The target is a NUMOD4 domain-containing protein from Bacteroidales.

Target sequence: MEVWKDIPGFENYQISNYGNVKSLNYGRTGKTKLLKPTISGKGYLQVRLSKSGKPNALLVHRLVAMAFIQNLNNRKQINHKDENKFNNNANNLEWCDNQYNNTYNGKHNKIAKAVIQRSKAGNEIARYKSIREAERKTGIKNITITRCCKGVYKTAGGYVWEYNLTAREV

Starting minibinder: QSPLEKALEARKKLIENIEFFEEEDREELRAAYEALKDDGFESILQGMMQLMNLRDKYKDKGASAQIDANAEQLQKLYDAQ

Computed backbone of the complex, before any changes:
């Protein structure tokens, strides 16, 4: 259900939870009209709202988030969950920070994690370019190797495993 | 006392004096208190929208006077920009 709220500081303008903006006094005519957004330089939808005769460009997704989404942790950025910058429905938006936003929307290259297989005595047995290669060659499941590298398990398959921090596959 | 200091004081009174607010609303008021220290247009607008929502949520309670007092100080701070 579409819900409309006044935009404080901008008399006769409203924002909806669907990402629509309307004027209640369009062109000073007293008529209600949905505003047609434009596209900002960074690809976000924006509207121009008049205050005291002066136009102000405001980003639609920020208006929606401020009006309809609690910001308990004083986050500064807003993520589009479906990665569509034109979908400003409140259910598609969330407050976030740069680190979370980069992770959620970022193009993560799969980085092969090189590992070293050691005996319990500490002797190096083999090096693998990835945990997947280690699993293929040893039969030891990648999840148990990973847990060993992270220190959760002491051993995996009877061996000690560690990340090879000097090797890069990408 | 600056317009920012007046707005922050009104926010603090609202947080401290209204005992029936849900804890999430209190947490958001505290976060907005910290955000207002940046004295930016969007922090002020966000604070005003928050107060508008609280006024609607608690319209049958005795918080309107303190909510309106904070909103007035935010409006004055915004107009000073």
């Amino acid at each position: 259900m579409e819900v409309w709220k006044d935009i404080p500081g901008f008399e006769n303008y409203q924002i909806s939870n669907y990402g629509n903006v309307k004027s209640l006094n369009y062109g000073r005519t007293g008529k209600t009209k949905l505003l047609k957004p434009t596209i900002s330089g960074k690809g976000y939808l924006q509207v121009r709202l008049s205050k005291s005769g002066k136009p102000n460009a405001l980003l639609v997704h920020r208006l929606v988030a401020m009006a309809f989404i609690q910001n308990l942790n004083n986050r500064k950025q807003i993520n589009h969950k479906d990665e569509n910058k034109f979908n400003n429905n409140a259910n598609n938006l969330e407050w976030c920070d740069n680190q979370y936003n980069n992770t959620y929307n970022g193009k993560h290259n799969k980085i092969a994690k090189a590992v070293i297989q050691r005996s319990k005595a500490g002797n190096e047995i083999a090096r693998y370019k990835s945990i997947r290669e280690a699993e293929r060659k040893t039969g030891i499941k990648n999840i148990t190797i990973t847990r060993c590298c992270k220190g959760v398990y002491k051993t995996a398959g009877g061996y000690v495993w560690e990340y090879n921090l000097t090797a890069r596959e990408v | 006392q600056s317009p920012l200091e007046k707005a922050l004081e009104a926010r603090k009174k609202l947080i401290e004096n209204i005992e029936f607010f849900e804890e999430e609303d209190r947490e958001e008021l505290r976060a907005a208190y910290e955000a207002l220290k940046d004295d930016g247009f969007e922090s002020i607008l966000q604070g005003m929208m928050q107060l508008m929502n609280l006024r609607d949520k608690y319209k049958d309670k005795g918080a309107s006077a303190q909510i309106d007092a904070n909103a007035e100080q935010l409006q004055k701070l915004y107009d000073a920009q």

All structures and binding effects described here are computed, and only experiments could confirm them.

## Variant 1: M49F

Replacing the binder's Met49, in helix 3, with phenylalanine is predicted to stabilize the complex. The ring keeps methionine's contacts with target Ile7, Pro8, Met66 and Ala67 and adds Ile15, while binder Gln46 gains a hydrogen bond to target Asn71. A stiffer hydrocarbon side chain may suit this nonpolar patch. M49F becomes the running best.

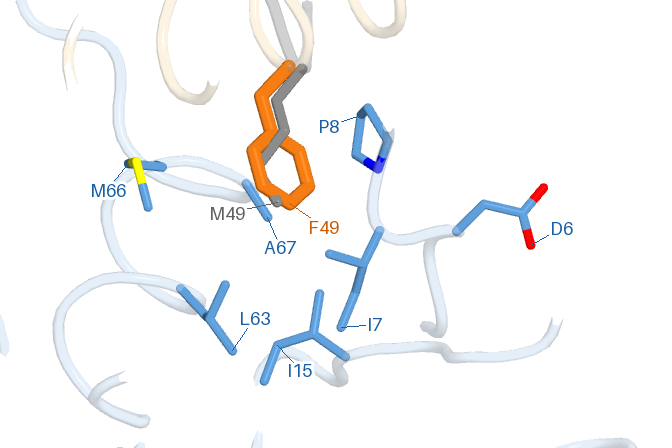
M49F among target Ile7, Pro8, Ile15, Met66 and Ala67, with the old side chain gray, the new one orange and target residues blue. Each close-up shows one of several predicted models, with close polar atoms joined by dashes; the text follows the consensus of the predictions, so the two can differ.

## Variant 2: A35G

A35G, in helix 2, leaves predicted stability about the same. Alanine only grazes target Asn74 and Lys76, as does glycine, so the methyl group probably contributes little. The running best stands.

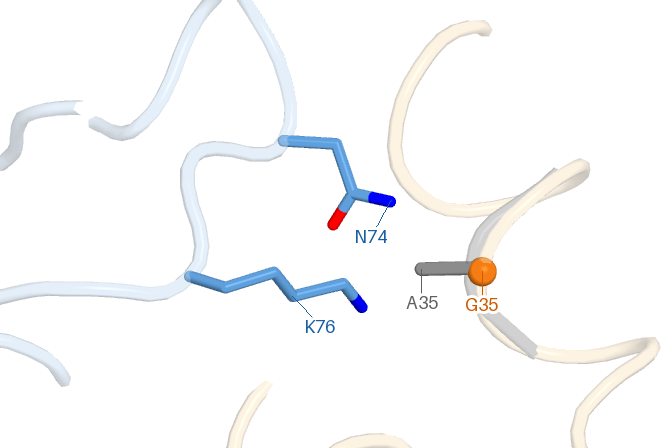
A35G near target Asn74 and Lys76, with the old binder laid onto the new pose.

## Variant 3: L45W

Tryptophan in place of Leu45, in helix 3, is predicted to destabilize the complex. It extends leucine's contacts with target Pro8 and Met66 to Ile7, Phe10, Leu58 and Leu63, and hydrogen-bonds to the Pro8 backbone. However, binder Phe41 loses target Phe10 and Leu58, and binder Phe49 loses Ile15. The bulky ring seems to gain at its neighbors' expense, and Leu45 stays.

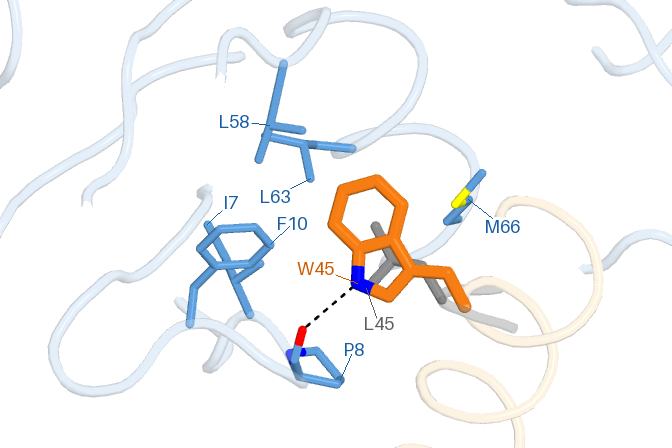
L45W with target Ile7, Pro8, Phe10, Leu58, Leu63 and Met66.

## Variant 4: D25Q

D25Q, in helix 2, is predicted to destabilize the complex greatly. Aspartate hydrogen-bonds to target Gln70, whereas the longer, neutral glutamine finds no lasting partner. Binder Glu28 and Gln46 also lose their hydrogen bonds to target Asn71, suggesting that Asp25 helps hold a wider polar network in place. It is retained.

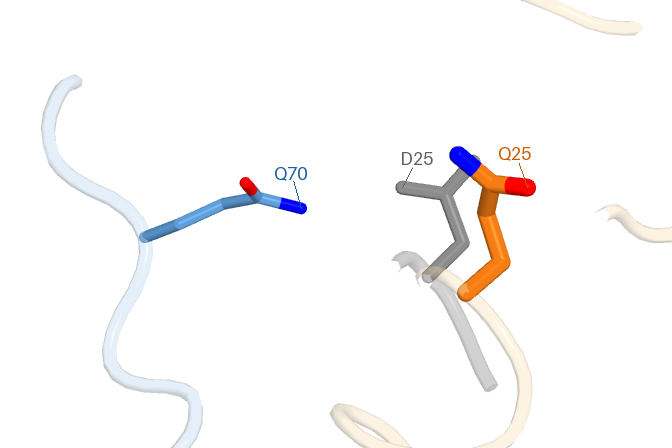
D25Q beside target Gln70.

## Variant 5: E27Q and E42D

Together, E27Q and E42D are predicted to stabilize the complex. In helix 2, Glu27 hardly reached target Leu72, but glutamine lies against it and hydrogen-bonds to its backbone and to Asn73. Unlike a carboxylate, an amide can donate such bonds. In helix 3, the shorter Asp42 preserves the salt bridge to target Arg62 and now touches Met66. Either replacement could be responsible, and both join the running best.

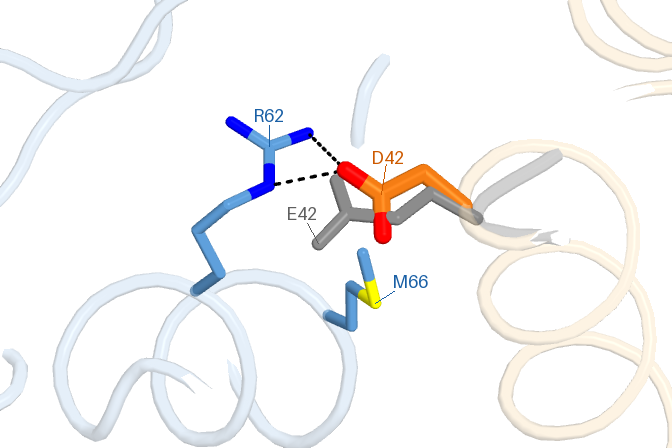
E42D with target Arg62 and Met66.

## Variant 6: E28L and M52Q

The prediction for E28L with M52Q is a destabilized complex. Leu28, in helix 2, touches target Gln70 and Leu72 but cannot make glutamate's hydrogen bonds to Gln70 and the Asn71 backbone. Binder Asp25 and Gln27 lose their hydrogen bonds too. In helix 3, Gln52 bonds to the backbone of target Asp6 but gives up methionine's packing against Lys5 and Pro8. Both changes may hurt, and neither is kept.

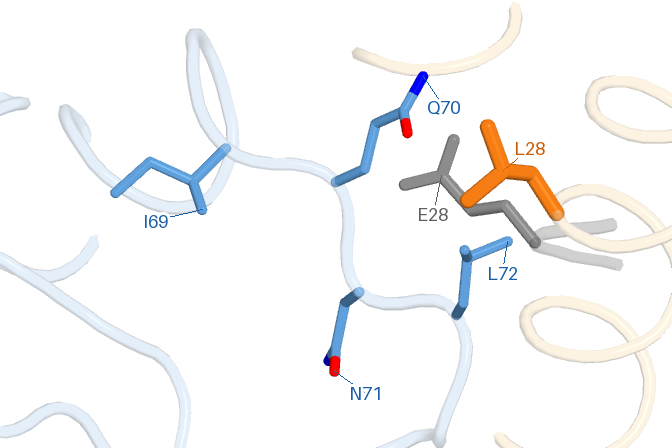
E28L near target Ile69, Gln70, Asn71 and Leu72.

## Variant 7: E24N and D38E

Combining E24N and D38E in helix 2 neither stabilizes nor destabilizes the modelled complex appreciably. Asn24 rests against target Leu72, which glutamate only brushed, and Glu38 forms the same salt bridge to target Lys76 as aspartate. These modest changes are not carried forward.

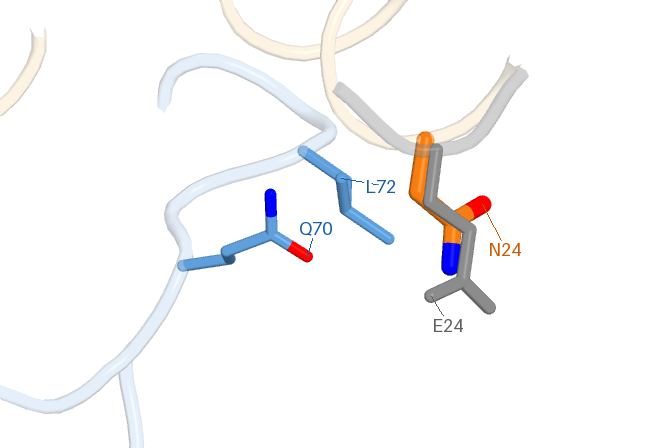
E24N near target Gln70 and Leu72.

## Variant 8: Q27N, E28D and D79V

A large destabilization is predicted for Q27N, E28D and D79V together. The first two each shorten a side chain by one carbon. Asn27 loses hold of target Leu72 and Asn73, and Asp28 touches Gln70 and Leu72 without glutamate's hydrogen bonds. Val79, in helix 4, loses only a marginal contact with target Lys51. Insufficient reach in helix 2 is a likely cause, though no replacement is isolated. The variant is set aside.

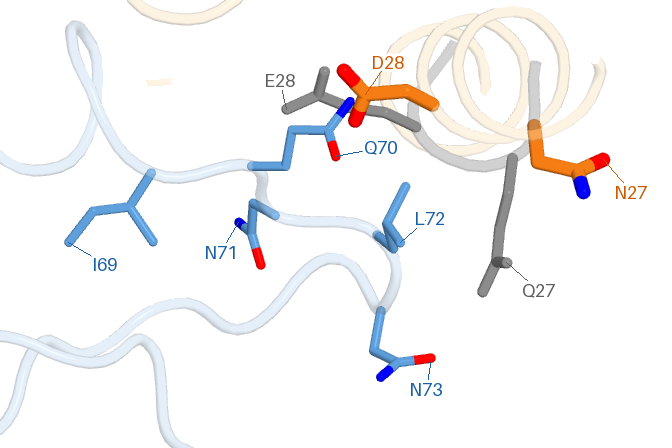
E28D and Q27N along the target loop from Ile69 to Asn73.

## Variant 9: A35G and D38E

Pairing A35G with D38E makes little difference to predicted stability. Gly35 skims target Asn74 and no longer Lys76, while Glu38 maintains the salt bridge to Lys76. Either acid appears to serve at this position, and the running best is unchanged.

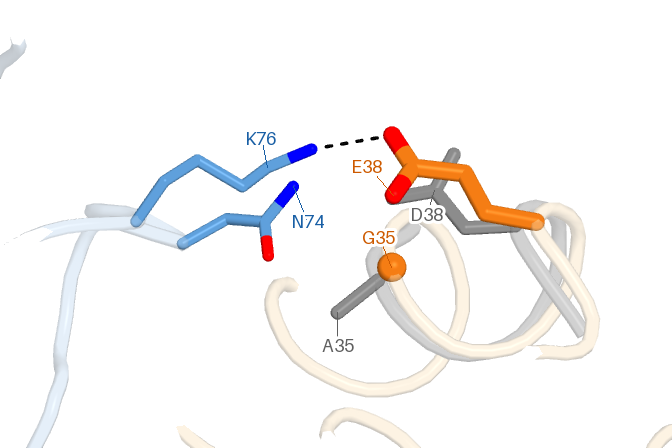
A35G and D38E near target Asn74 and Lys76.

## Variant 10: F20V

With F20V, the complex is predicted to be about as stable as before. This binder loop position has no persistent target contact with either side chain, which probably explains the indifference. Phe20 remains.

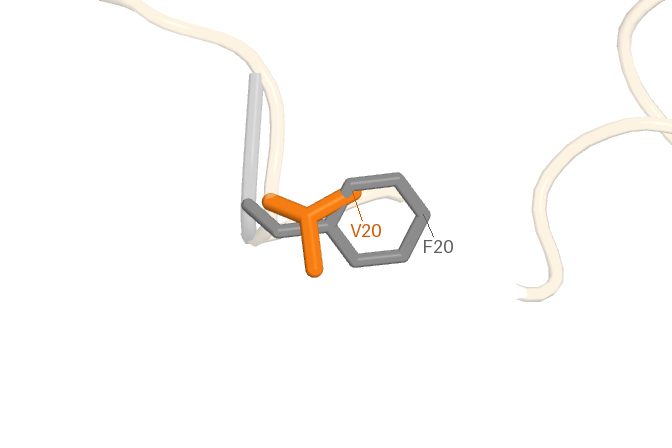
F20V, with no target residue close enough to be drawn.

## Variant 11: E28D and M52I

E28D and M52I together are predicted to destabilize the complex severely. Asp28 again lacks the hydrogen bonds to target Gln70 and Asn71, and binder Gln27 loses its bonds to Leu72 and Asn73. The shorter, branched Ile52 keeps target Pro8 but not Lys5 or Asp6. Both positions may need their original length, and both replacements are dropped.

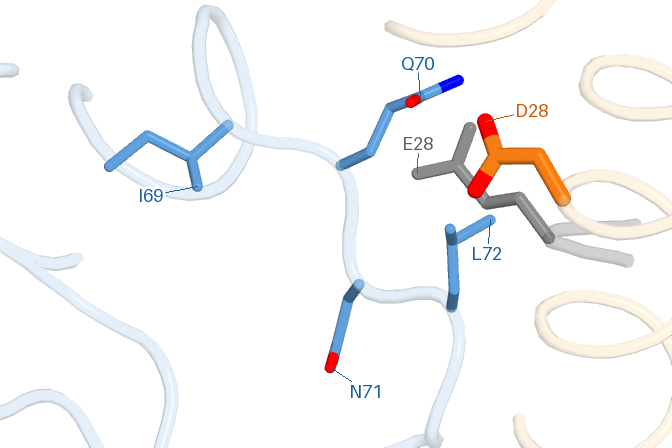
E28D beside target Ile69, Gln70, Asn71 and Leu72.

## Variant 12: L45M, F49W and D79P

The combination of L45M, F49W and D79P is predicted to destabilize the complex sharply. Met45 trades target Pro8 for Phe10, the larger Trp49 keeps phenylalanine's partners except Leu63, and Pro79 loses a faint contact with Lys51. Binder Asp25 and Gln27 also lose hydrogen bonds to target Gln70 and Leu72. Altered packing might shift the binder, or proline might disturb helix 4, but these effects cannot be separated. None is adopted.

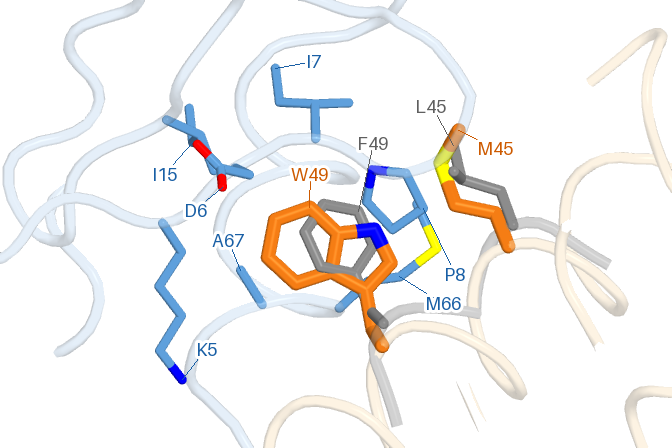
F49W and L45M near target Ile7, Pro8, Ile15, Met66 and Ala67.

## Variant 13: A31S, F41Y and F49N

Introducing A31S, F41Y and F49N is predicted to destabilize the complex heavily. No reliable binding arrangement emerges, so the new contacts are unknown. Previously, Ala31 lay against target Asn73 and Asn74, Phe41 against Phe10 and Leu58, and Phe49 in the patch around Ile7 and Met66. All three replacements add polarity, which may be costly to bury. The running best holds.

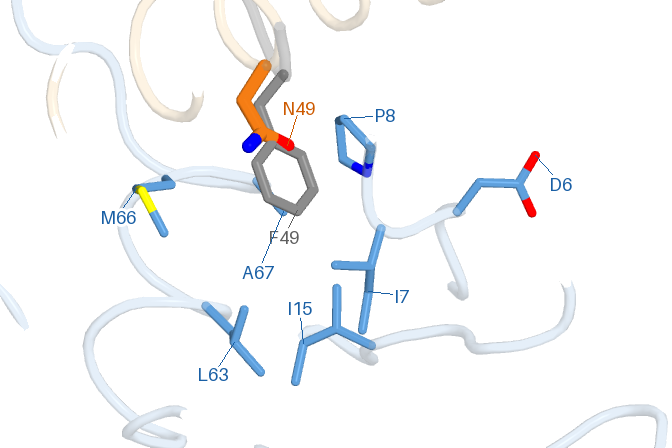
F49N with target Ile7, Pro8, Ile15, Leu63, Met66 and Ala67.

## Variant 14: E28K and F49M

For E28K with F49M, the prediction is a strongly destabilized complex. The binder's placement is too uncertain to assign contacts. Lysine reverses the charge of a residue that hydrogen-bonded to target Gln70 and Asn71, and methionine undoes the earlier favorable replacement. Since the starting design had a defined interface with Met49, Lys28 may well contribute. Neither is kept.

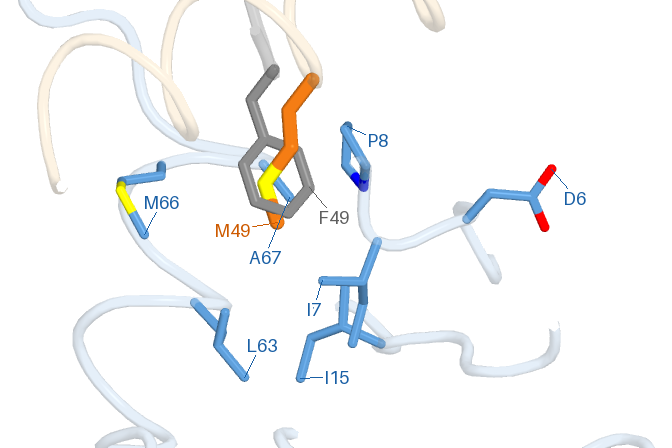
F49M with target Ile7, Pro8, Ile15, Leu63, Met66 and Ala67.

## Variant 15: N17E, E24N and Y78F

N17E, E24N and Y78F are jointly predicted to stabilize the complex. Position 17, in helix 1, has no sustained target contact before or after, and Asn24 again settles against target Leu72. In helix 4, Phe78 keeps tyrosine's contact with target Lys51 and adds Gly9 and Phe10. Losing the hydroxyl may let the ring pack more closely, although Y78F is never tested alone. All three enter the running best.

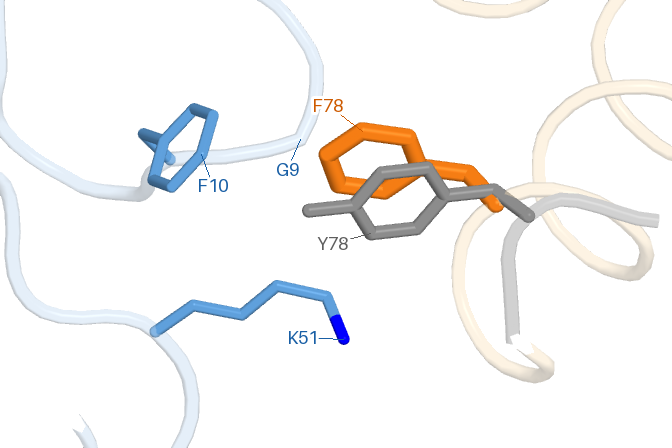
Y78F with target Gly9, Phe10 and Lys51.

## Variant 16: F49I

F49I leaves the predicted stability of the complex essentially unchanged. Isoleucine retains target Pro8, Met66 and Ala67 but loses Ile7, Ile15 and Leu63. Binder Leu45 loses target Pro8, while binder Asp38 regains its salt bridge to Lys76. The contacts do not fully explain this tolerance, but an aromatic ring appears dispensable. Phe49 stays.

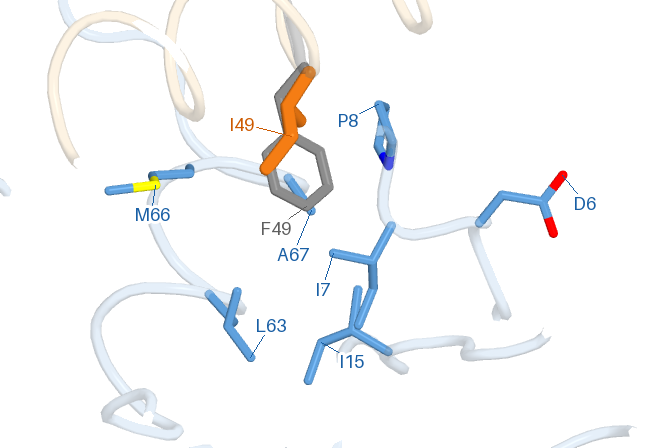
F49I with target Ile7, Pro8, Ile15, Leu63, Met66 and Ala67.

## The final design and the target's preferences

The overall best is variant 15, which carries N17E, E24N, E27Q, E42D, M49F and Y78F. Its interface is modelled with confidence, and its complex is predicted to be far more stable than the starting one.

Final sequence: QSPLEKALEARKKLIEEIEFFEENDRQELRAAYEALKDDGFDSILQGMFQLMNLRDKYKDKGASAQIDANAEQLQKLFDAQ

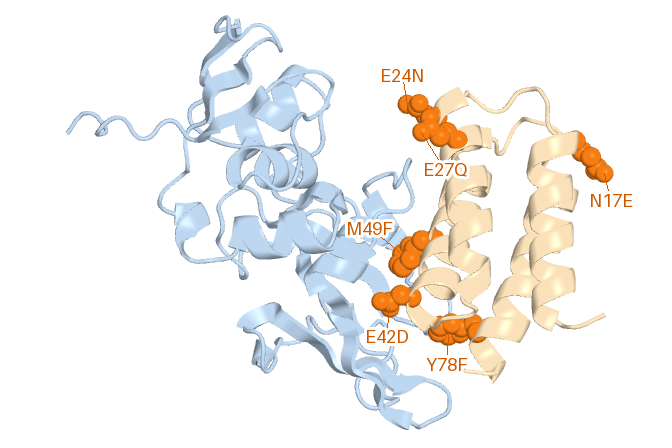
The final complex, with the target pale blue, the binder pale orange and side chains that differ from the start as orange spheres.

The predictions favor a nonpolar face on helix 3, with binder Phe41, Leu45, Met48, Phe49 and Met52 covering the target surface around Pro8, Phe10 and Met66. Position 49 suits phenylalanine or isoleucine, while position 45 prefers leucine to tryptophan. Phe78 extends this face toward target Gly9 and Phe10. Around it, binder Asp42 pairs with target Arg62, Gln46 hydrogen-bonds to Asn71, and Asn53 to Lys5 and the Ala67 backbone.

Along helix 2, they favor polar side chains of the right length for the target loop from Gln70 to Asn73: a short acid at 25, glutamine at 27 and glutamate at 28. Positions 20, 35 and 38 tolerate the replacements tried.

The changes to avoid are glutamine at 25 and tryptophan at 45. On evidence from combined replacements only, the predictions also argue against shortening residue 27, replacing Glu28 or Met52, and making the nonpolar face more polar.